# Replacement by replacement: a minibinder against Cas3''

## The surface to be covered

The target is the CRISPR-associated endonuclease Cas3'' from Ruthenibacterium lactatiformans, possibly one domain of it. Cas3'' nucleases cut DNA in bacterial CRISPR defence.

The binder covers a mostly helical, largely greasy surface. Four target phenylalanines, Phe32, Phe36, Phe86 and Phe89, stand among small residues such as Ala25, Ala45, Ala90 and Gly93, with Leu28, Pro35 and Leu98 nearby. One side is more polar: His21, His49 and His94 lie there with the acidic Asp50, and Arg16 is close by.

The binder is a 71-residue minibinder. Its first two helices, and the loop before the first, make most of the contacts. Structures and outcomes here are all computed by a prediction model, not measured, and real binding may differ.

Target sequence: MENKFLAHIAEDGRERTVFEHLAGAASLAAEFSRPFGGEAQGLLAGTAHDIGKYSAAFQRRLTGDSRRVDHATAGAFECMGRGQPFAAFAVAGHHGGLPDGGGRRDGPEAATFWGRINRAGRGGLEPYGAWVREVSLPGGQPPPSQSRTRERACSLPACFIPA

Starting design: QNIEAIQIAILFAIAYFENGGGGNLEAFKSVVKRVKEYFEKNKDDFEDDQKESAEDQLKSAEELIKKKEAQ

This is the structural model for those sequences.
Amino acid sequence: MENKFLAHIAEDGRERTVFEHLAGAASLAAEFSRPFGGEAQGLLAGTAHDIGKYSAAFQRRLTGDSRRVDHATAGAFECMGRGQPFAAFAVAGHHGGLPDGGGRRDGPEAATFWGRINRAGRGGLEPYGAWVREVSLPGGQPPPSQSRTRERACSLPACFIPA
Amino acid sequence: QNIEAIQIAILFAIAYFENGGGGNLEAFKSVVKRVKEYFEKNKDDFEDDQKESAEDQLKSAEELIKKKEAQ
């Protein structure tokens, strides 16, 4: 049984795996972020940005299912769990642009950054857990449970409030 | 070839500059310039919808630079 997770299938049938896609993006994002001291955070953001493509829902979309799948919030959630809110914000917005930050108590249906993070922490995303078979995010192993990640996400609101 | 790295780098730089990294405008301008150069050098390799999205993000970053310089 093939155990491939694809990011893209070209018109001629050529495939690009999620792992290959993340590796290329991570290297460039790190390089581009170096001038402001953000190389490590760029590496994290690039590595994490499309781990939501490991969901069965996204994989079905590649083969003809037309339902849209939010794949950007998964990576943002994992960046938040690692205490990296700027990387999380970039990942959350890499498809549709930077979201409004919102408030930590936003409901899970809110389109704001915090609404999306809170939805992820309540299990509202398509299951993407297969990512851990192939990807190791900079800064160590991912947390083993969603409750641990949610506690960390709830502790970071000050990072998005200007002085 | 890797348009999403452009998008991530621009958005990370915007988030950093506006929300916690402070006022190093010259570093921000340097990132935007370098990412724009990469985009222009490689833009024929990107799909049209990817190009439009990346151009919008670059435009937003350039407008932020203008706003800060007019301050």

The starting design is the first current lead. Each round tests one or more replacements on the current lead, and a set that improves it becomes the new lead.

## Round 1: alanine 27 to serine

Problem: Residue 27 is on the binder's second helix. Alanine 27 to serine: keep or toss, by predicted binding?

Solution: Either. Predicted binding is about the same, and the current lead stays as it was. Alanine 27 rests against the target's Phe36, and serine does too. The two side chains are close in size, which probably explains why so little changes.

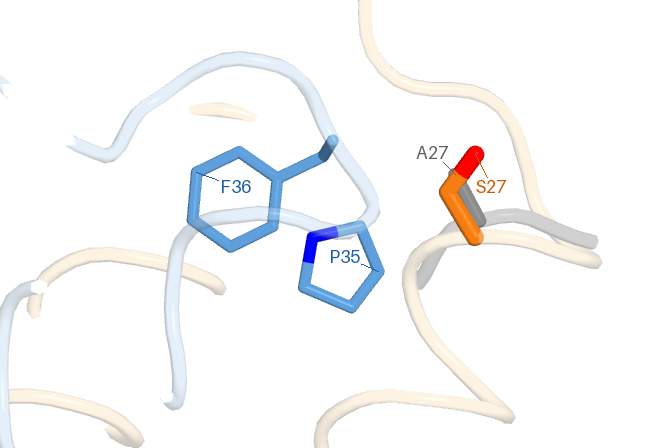
Close-up of alanine 27 to serine, with the old side chain gray, the new one orange and the target's Pro35 and Phe36 blue. The close-ups each come from a single predicted structure, whose polar contacts are dashed; only those that persist from model to model count as bonds in the text.

## Round 2: asparagine 2 to tyrosine, arginine 34 to leucine

Problem: Residue 2 is in the loop before the first helix, and residue 34 is on the second helix. Is the target predicted to be bound less tightly after both replacements?

Solution: No, more tightly. The pair becomes the current lead. Asparagine 2 touches the target's Ala25 and Leu28; tyrosine also reaches His21 and Gly24. Arginine 34 gives up a salt bridge with the target's Glu31, while leucine sits against Pro35. The broader contact of a large aromatic ring may outweigh the lost charge pair, but the two replacements came together and cannot be credited separately.

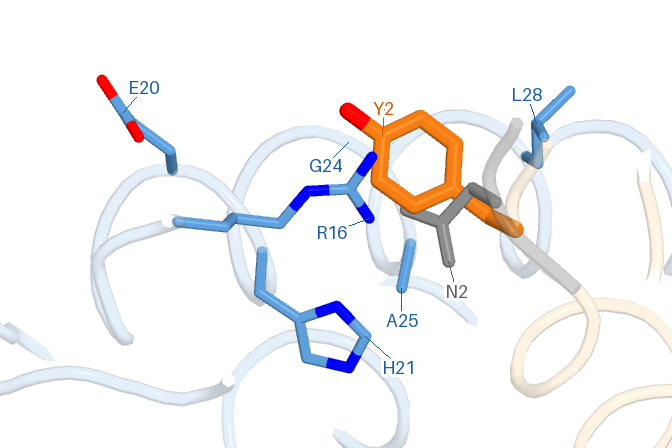
Close-up of asparagine 2 to tyrosine, with the target's Arg16, Glu20, His21, Gly24, Ala25 and Leu28.

## Round 3: valine 31 to serine

Problem: Residue 31 is on the second helix, facing the target. Is valine 31 to serine harmful or helpful to the predicted complex?

Solution: Helpful. Predicted binding improves, and serine 31 joins the current lead. Valine 31 lies against the target's Pro35 and Phe36. Serine keeps both contacts, and its side chain adds a hydrogen bond to the backbone of Phe32. That polar contact, which valine's side chain cannot make, is the likely reason, since this replacement was made alone.

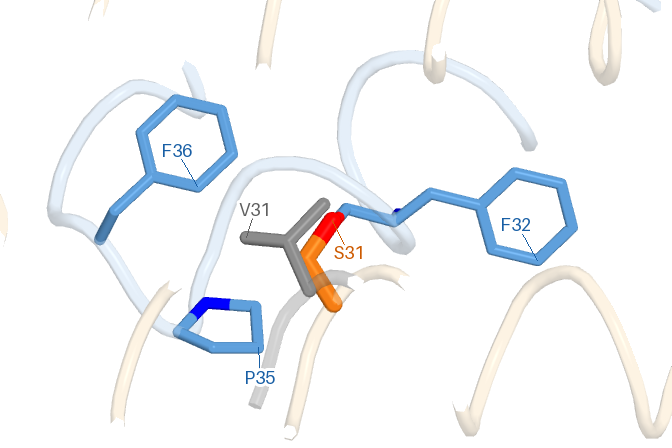
Close-up of valine 31 to serine, with the target's Phe32, Pro35 and Phe36.

## Round 4: leucine 11 to isoleucine, glycine 23 to methionine, alanine 27 to serine

Problem: Residue 11 is on the first helix, residue 23 in the loop between helices, and residue 27 on the second helix. Do these three replacements reduce predicted binding to the target?

Solution: No, they increase it, and all three enter the current lead. Isoleucine 11 keeps leucine's contacts with the target's Ala90, Gly93 and Leu98 and adds Phe89 and Gly97. Methionine 23 settles against Phe36, which glycine hardly meets. Serine 27 still touches Phe36 and now hydrogen-bonds to the backbone of Pro35. The extra greasy contact probably helps, but the set does not show which replacement matters most. Serine 27 alone made no real difference in the first round, on an earlier lead.

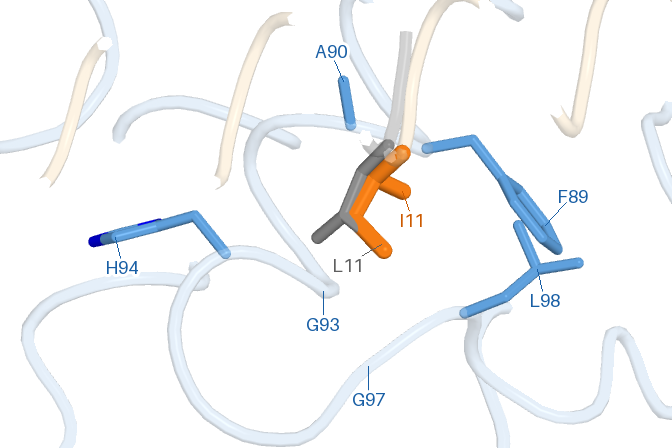
Close-up of leucine 11 to isoleucine, with the target's Phe89, Ala90, Gly93, His94, Gly97 and Leu98.

## Round 5: alanine 5 to leucine

Problem: Residue 5 is near the beginning of the first helix. Alanine 5 to leucine: keep or toss, by predicted binding?

Solution: Toss. Predicted binding worsens by a large margin, and alanine 5 stays. Alanine touches the target's Ala25 and Leu28; leucine touches those plus Ala29 and Phe32. More contact does not help here. Leucine may simply be too big for the space: elsewhere, the binder's isoleucine 8 loses the target's Ala45, and phenylalanine 12 loses Gly38.

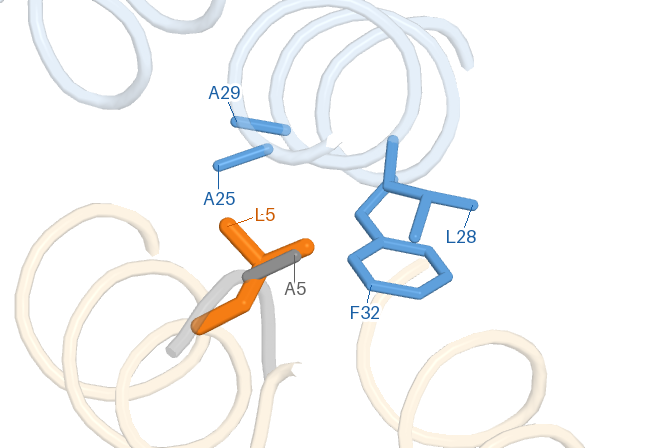
Close-up of alanine 5 to leucine, with the target's Ala25, Leu28, Ala29 and Phe32.

## Round 6: tyrosine 16 to leucine

Problem: Residue 16 is towards the end of the first helix. Is the target predicted to be bound less tightly after tyrosine 16 becomes leucine?

Solution: No, about equally tightly. The current lead keeps its tyrosine. Both side chains lie against the target's Phe36 and Phe86, so a greasy side chain without an aromatic ring seems to serve about as well here.

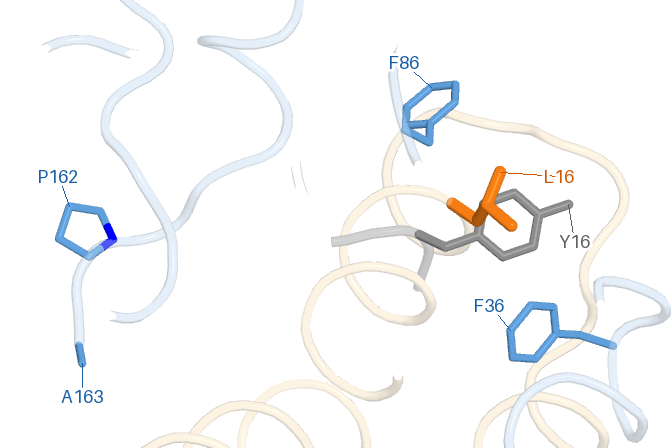
Close-up of tyrosine 16 to leucine, with the target's Phe36, Phe86, Pro162 and Ala163.

## Round 7: glutamate 4 to serine, valine 35 to glycine

Problem: Residue 4 is at the polar side of the interface, on the first helix; residue 35 is on the second. Are these two replacements harmful or helpful to the predicted complex?

Solution: Harmful, and strongly so. The current lead is unchanged. Glutamate 4 contacts the target's His21, His49 and His94, despite having the like-charged Asp50 close by. Serine keeps only His49, with a hydrogen bond to it. Valine 35 rests on Phe32, and glycine, lacking a side chain, almost loses that contact. Both losses could contribute, and the pair does not separate them.

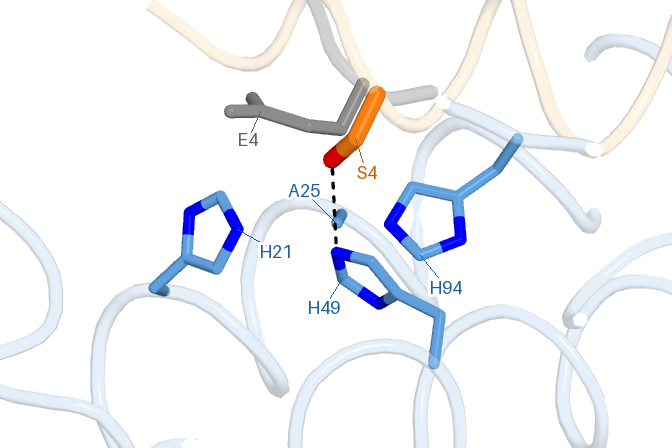
Close-up of glutamate 4 to serine, with the target's His21, Ala25, His49 and His94.

## Round 8: glutamine 1 to aspartate, tyrosine 16 to valine, serine 30 to isoleucine

Problem: Residue 1 is the binder's first, residue 16 is on the first helix and residue 30 is on the second. Does this trio reduce predicted binding to the target?

Solution: Yes, it reduces it, and the current lead stands. The contacts give little explanation. Residue 1 only grazes the target's Arg16 before and after. Valine 16 meets the same Phe36 and Phe86 as tyrosine, and isoleucine 30 meets the same Pro35 as serine. The one listed loss is elsewhere: the binder's leucine 34 no longer touches the target's Phe32.

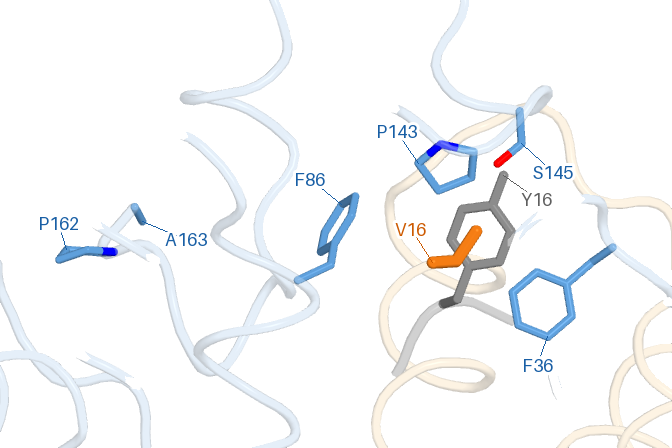
Close-up of tyrosine 16 to valine, with the target's Phe36, Phe86, Pro143, Ser145, Pro162 and Ala163.

## Round 9: valine 35 to isoleucine

Problem: Residue 35 is on the second helix, this time with a slightly larger side chain on trial. Valine 35 to isoleucine: keep or toss, by predicted binding?

Solution: Either. Predicted binding is about the same, and valine remains in the current lead. Valine and isoleucine both rest on the target's Phe32. They are similar greasy, branched side chains, so near-equality is unsurprising.

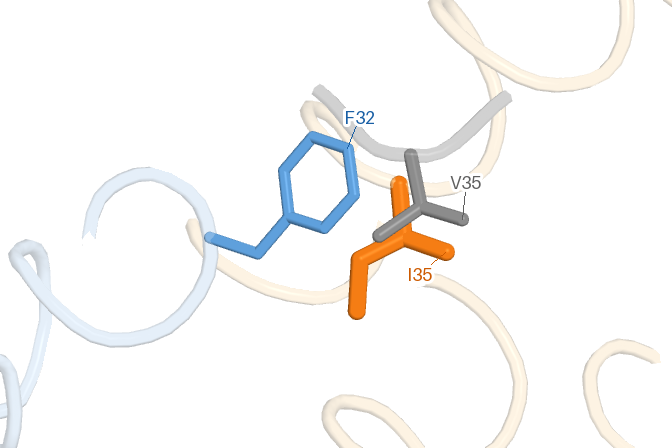
Close-up of valine 35 to isoleucine, with the target's Phe32.

## Round 10: alanine 5 to isoleucine, glycine 21 to leucine

Problem: Residue 5 is on the first helix, and residue 21 is in the loop after it. Is the target predicted to be bound less tightly after both replacements?

Solution: Yes, less tightly. The current lead keeps alanine 5 and glycine 21. Isoleucine 5 touches the target's Ala25, Leu28, Ala29 and Phe32, as leucine did in its own failed test. Leucine 21 gains Phe86, where glycine had no steady contact. Again the binder's isoleucine 8 loses Ala45 and phenylalanine 12 loses Gly38. Size at position 5 is a plausible cause, though leucine 21 may share the blame.

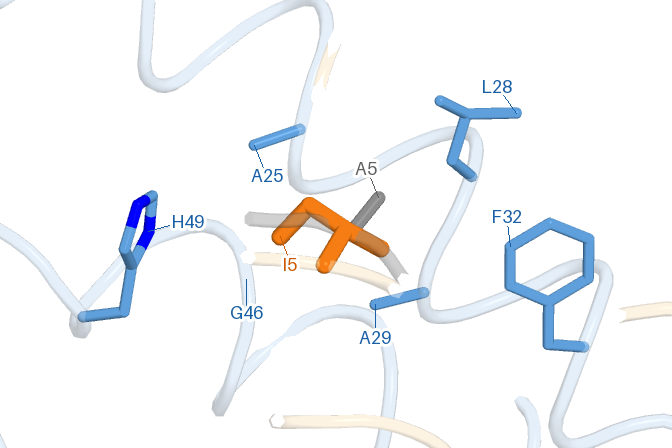
Close-up of alanine 5 to isoleucine, with the target's Ala25, Leu28, Ala29, Phe32, Gly46 and His49.

## Round 11: alanine 9 to phenylalanine, valine 35 to aspartate

Problem: Residue 9 is on the first helix and residue 35 on the second. Are these replacements harmful or helpful to the predicted complex?

Solution: Harmful, by a large margin, so the current lead is unchanged. Alanine 9 touches the target's Phe32; phenylalanine spreads over Phe32, Ser33 and Phe36. Valine 35 also rests on Phe32, but aspartate scarcely meets it. A charged side chain suits a greasy phenylalanine poorly, which probably counts against aspartate. The effect of phenylalanine 9 cannot be separated.

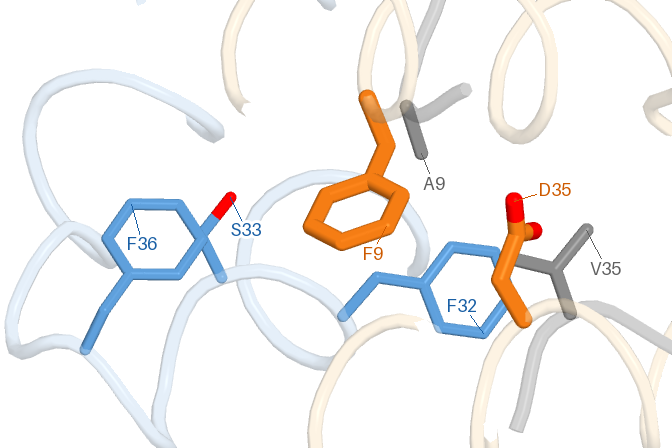
Close-up of alanine 9 to phenylalanine and valine 35 to aspartate, with the target's Phe32, Ser33 and Phe36.

## Round 12: tyrosine 2 to arginine, isoleucine 6 to valine, tyrosine 38 to methionine

Problem: Residue 2 is in the opening loop, residue 6 on the first helix and residue 38 on the second. Do these three replacements reduce predicted binding to the target?

Solution: Yes, they reduce it greatly, and the current lead stays. Tyrosine 2 touches the target's Arg16, His21, Gly24, Ala25 and Leu28; arginine keeps only Leu28. Methionine 38 holds Phe32 but loses tyrosine's contact with Leu28. Residue 6 makes only slight contact with Phe32 either way. Placing a positive charge near the target's Arg16 is probably unfavorable, though the trio leaves each share unknown.

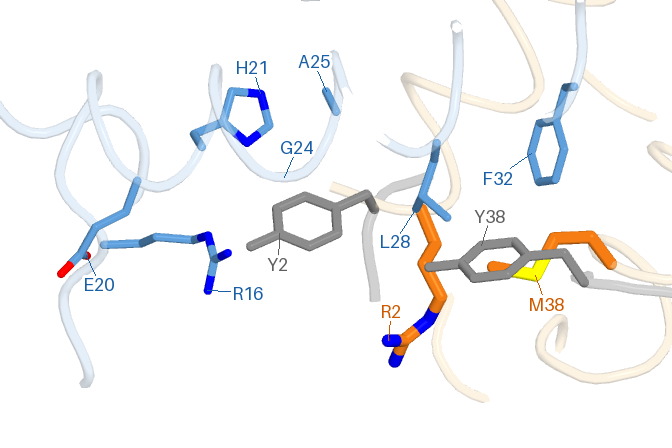
Close-up of tyrosine 2 to arginine and tyrosine 38 to methionine, with the target's Arg16, Glu20, His21, Gly24, Ala25, Leu28 and Phe32.

## Round 13: isoleucine 11 to methionine, serine 31 to glutamine

Problem: Residue 11 is on the first helix and residue 31 on the second. Isoleucine 11 to methionine with serine 31 to glutamine: keep or toss, by predicted binding?

Solution: Toss. Predicted binding worsens greatly, and the current lead holds. Methionine 11 loses the target's Phe89 but keeps isoleucine's other contacts. Glutamine 31 retains the hydrogen bond to the backbone of Phe32 but loses Pro35. Nearby, the binder's serine 27 loses its contacts with Pro35 and Phe36. Glutamine's greater size may disturb this region, but methionine's part remains open.

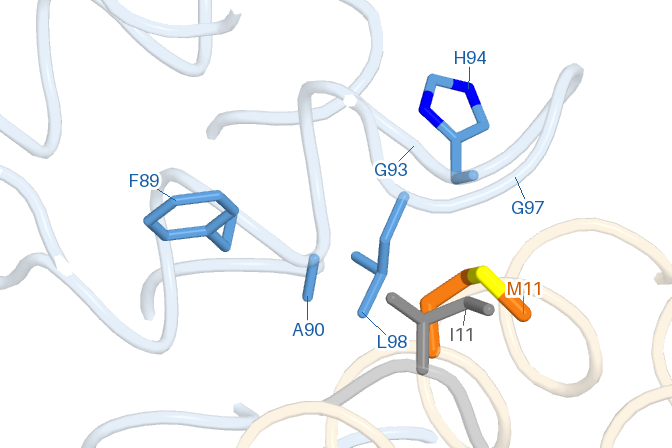
Close-up of isoleucine 11 to methionine, with the target's Phe89, Ala90, Gly93, His94, Gly97 and Leu98.

## Round 14: glutamine 57 to leucine

Problem: Residue 57 is on the third helix, away from the main contacts. Is the target predicted to be bound less tightly after glutamine 57 becomes leucine?

Solution: No, more tightly. Leucine 57 enters the current lead. Glutamine has no steady contact with the target, and leucine only brushes Gly97 and Leu98. The binder's alanine 15 also gains Phe89. A greasy side chain beside Leu98 is reasonable chemistry, but such light contacts only partly explain the gain.

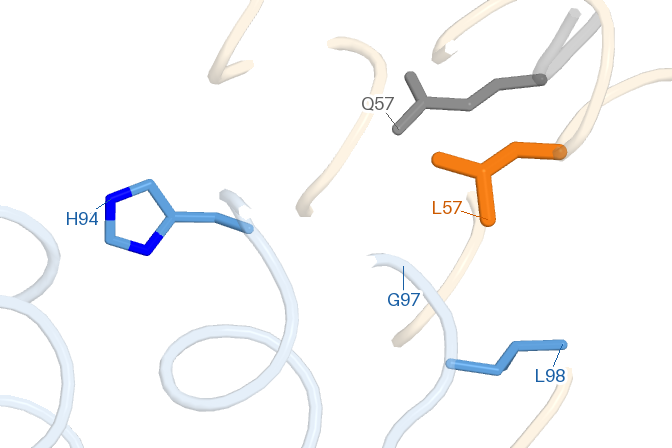
Close-up of glutamine 57 to leucine, with the target's His94, Gly97 and Leu98.

## Round 15: asparagine 19 to isoleucine, serine 27 to valine

Problem: Residue 19 is near the end of the first helix, and residue 27 is on the second. Are these replacements harmful or helpful to the predicted complex?

Solution: Harmful. The current lead keeps asparagine 19 and serine 27. Isoleucine 19 holds the target's Phe86 and adds Leu156 and Phe160. Valine 27 still touches Phe36 but cannot replace serine's side-chain hydrogen bond to the backbone of Pro35. That loss may matter, yet alanine, which also lacks the bond, matched serine in the first round. The cause stays uncertain.

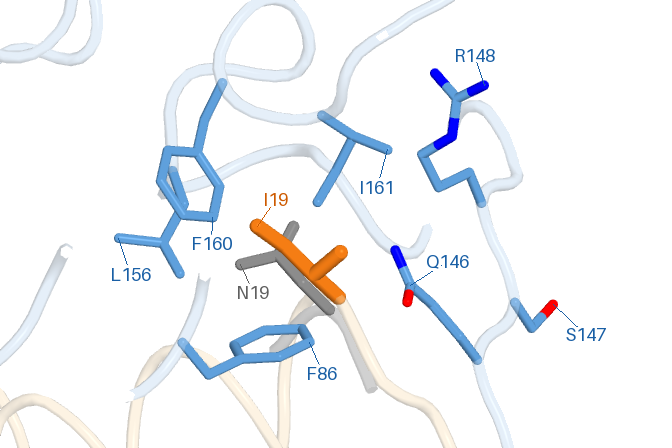
Close-up of asparagine 19 to isoleucine, with the target's Phe86, Gln146, Ser147, Arg148, Leu156, Phe160 and Ile161.

## Round 16: glutamine 7 to histidine, alanine 15 to tryptophan, glutamate 18 to phenylalanine

Problem: All three residues are on the first helix. Does this trio reduce predicted binding to the target?

Solution: Yes, it reduces it by a large margin, and the current lead is unchanged. Histidine 7 preserves glutamine's contact with the target's His94, including the hydrogen bond to its backbone. Tryptophan 15 trades alanine's contact with Phe89 for Phe86, Leu156 and Phe160. Residue 18 has no steady target contact in either form. Tryptophan's bulk is a likely problem, but the trio does not prove it.

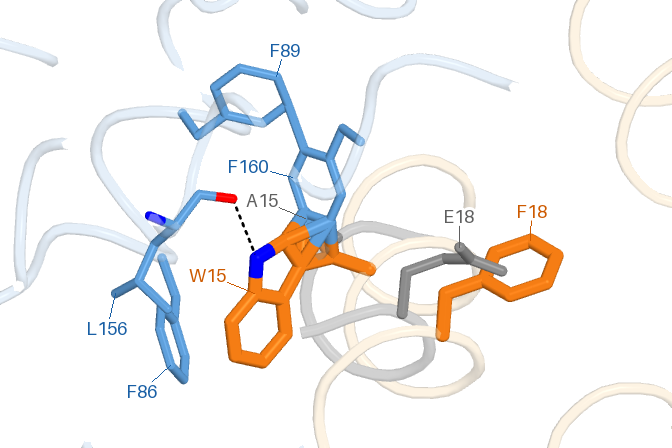
Close-up of alanine 15 to tryptophan and glutamate 18 to phenylalanine, with the target's Phe86, Phe89, Leu156 and Phe160.

## Round 17: isoleucine 11 to tyrosine, phenylalanine 12 to aspartate

Problem: These neighbors are on the first helix, and both face the target. Isoleucine 11 to tyrosine with phenylalanine 12 to aspartate: keep or toss, by predicted binding?

Solution: Toss. Predicted binding worsens greatly, and the current lead stands. Phenylalanine 12 touches the target's Ser33, Phe36, Gly38, Gln41, Gly42 and Phe86; aspartate keeps only Gln41. Tyrosine 11 loses Phe89 and Gly97. Swapping a large greasy ring for a small charged group probably costs much of the binding, though tyrosine 11 may add to the harm.

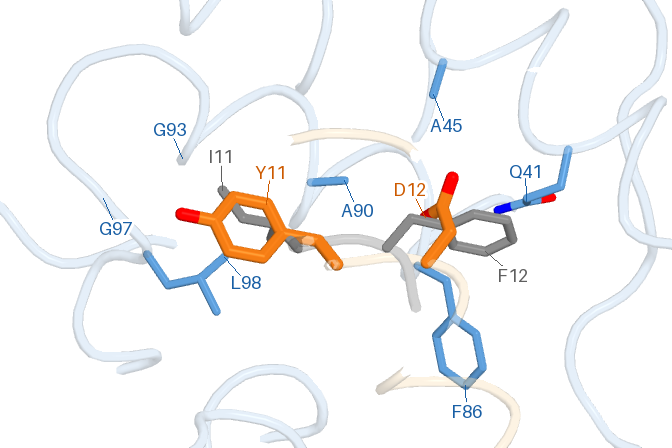
Close-up of phenylalanine 12 to aspartate and isoleucine 11 to tyrosine, with the target's Gln41, Ala45, Phe86, Ala90, Gly93, Gly97 and Leu98.

## The design that comes out on top

The best design overall is the lead set in round 14. It carries tyrosine 2, isoleucine 11, methionine 23, serine 27, serine 31, leucine 34 and leucine 57. It is predicted to bind far better than the starting design, and the model is confident about its interface.

Final design: QYIEAIQIAIIFAIAYFENGGGMNLESFKSSVKLVKEYFEKNKDDFEDDQKESAEDLLKSAEELIKKKEAQ

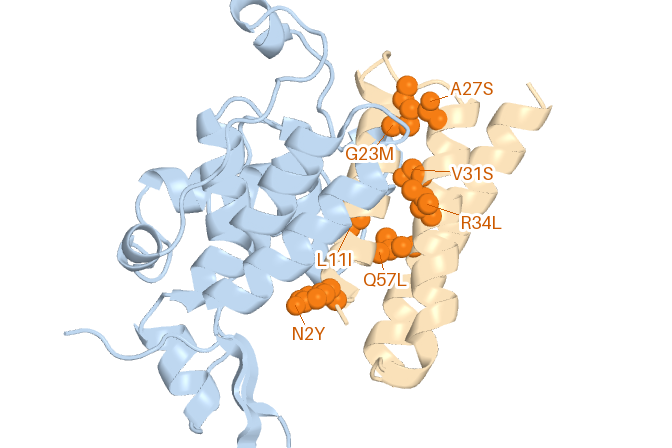
The whole final complex, with the target pale blue, the binder pale orange and the side chains that differ from the start shown as orange spheres.

## What this target wants from a binder

The predictions favor a greasy core with well-judged sizes. Phenylalanine 12 spans the target's Phe36 and Phe86, and isoleucine 11 fits along Phe89, Ala90 and Gly93. Avoid a charge at position 12; methionine and tyrosine at position 11 also look doubtful, though each was tested only alongside another replacement. Position 16 accepts tyrosine or leucine, and position 35 accepts valine or isoleucine against Phe32. Glycine and aspartate at 35 appeared only in losing pairs.

Position 5 should stay small. Leucine alone does great harm there, and isoleucine came with a loss too, even though both touch more of the target. Bulk at positions 9 and 15 is also suspect, but less clearly.

Polar groups help where they have a partner. Serine 31, with its hydrogen bond to the backbone of Phe32, is the clearest case. Glutamate 4 appears suited to the target's histidines, and tyrosine 2 to the surface around His21 and Leu28, where arginine looks unpromising. Position 27 tolerates alanine or serine. Finally, leucine 57 shows that a replacement at the edge can improve predicted binding with only light contact.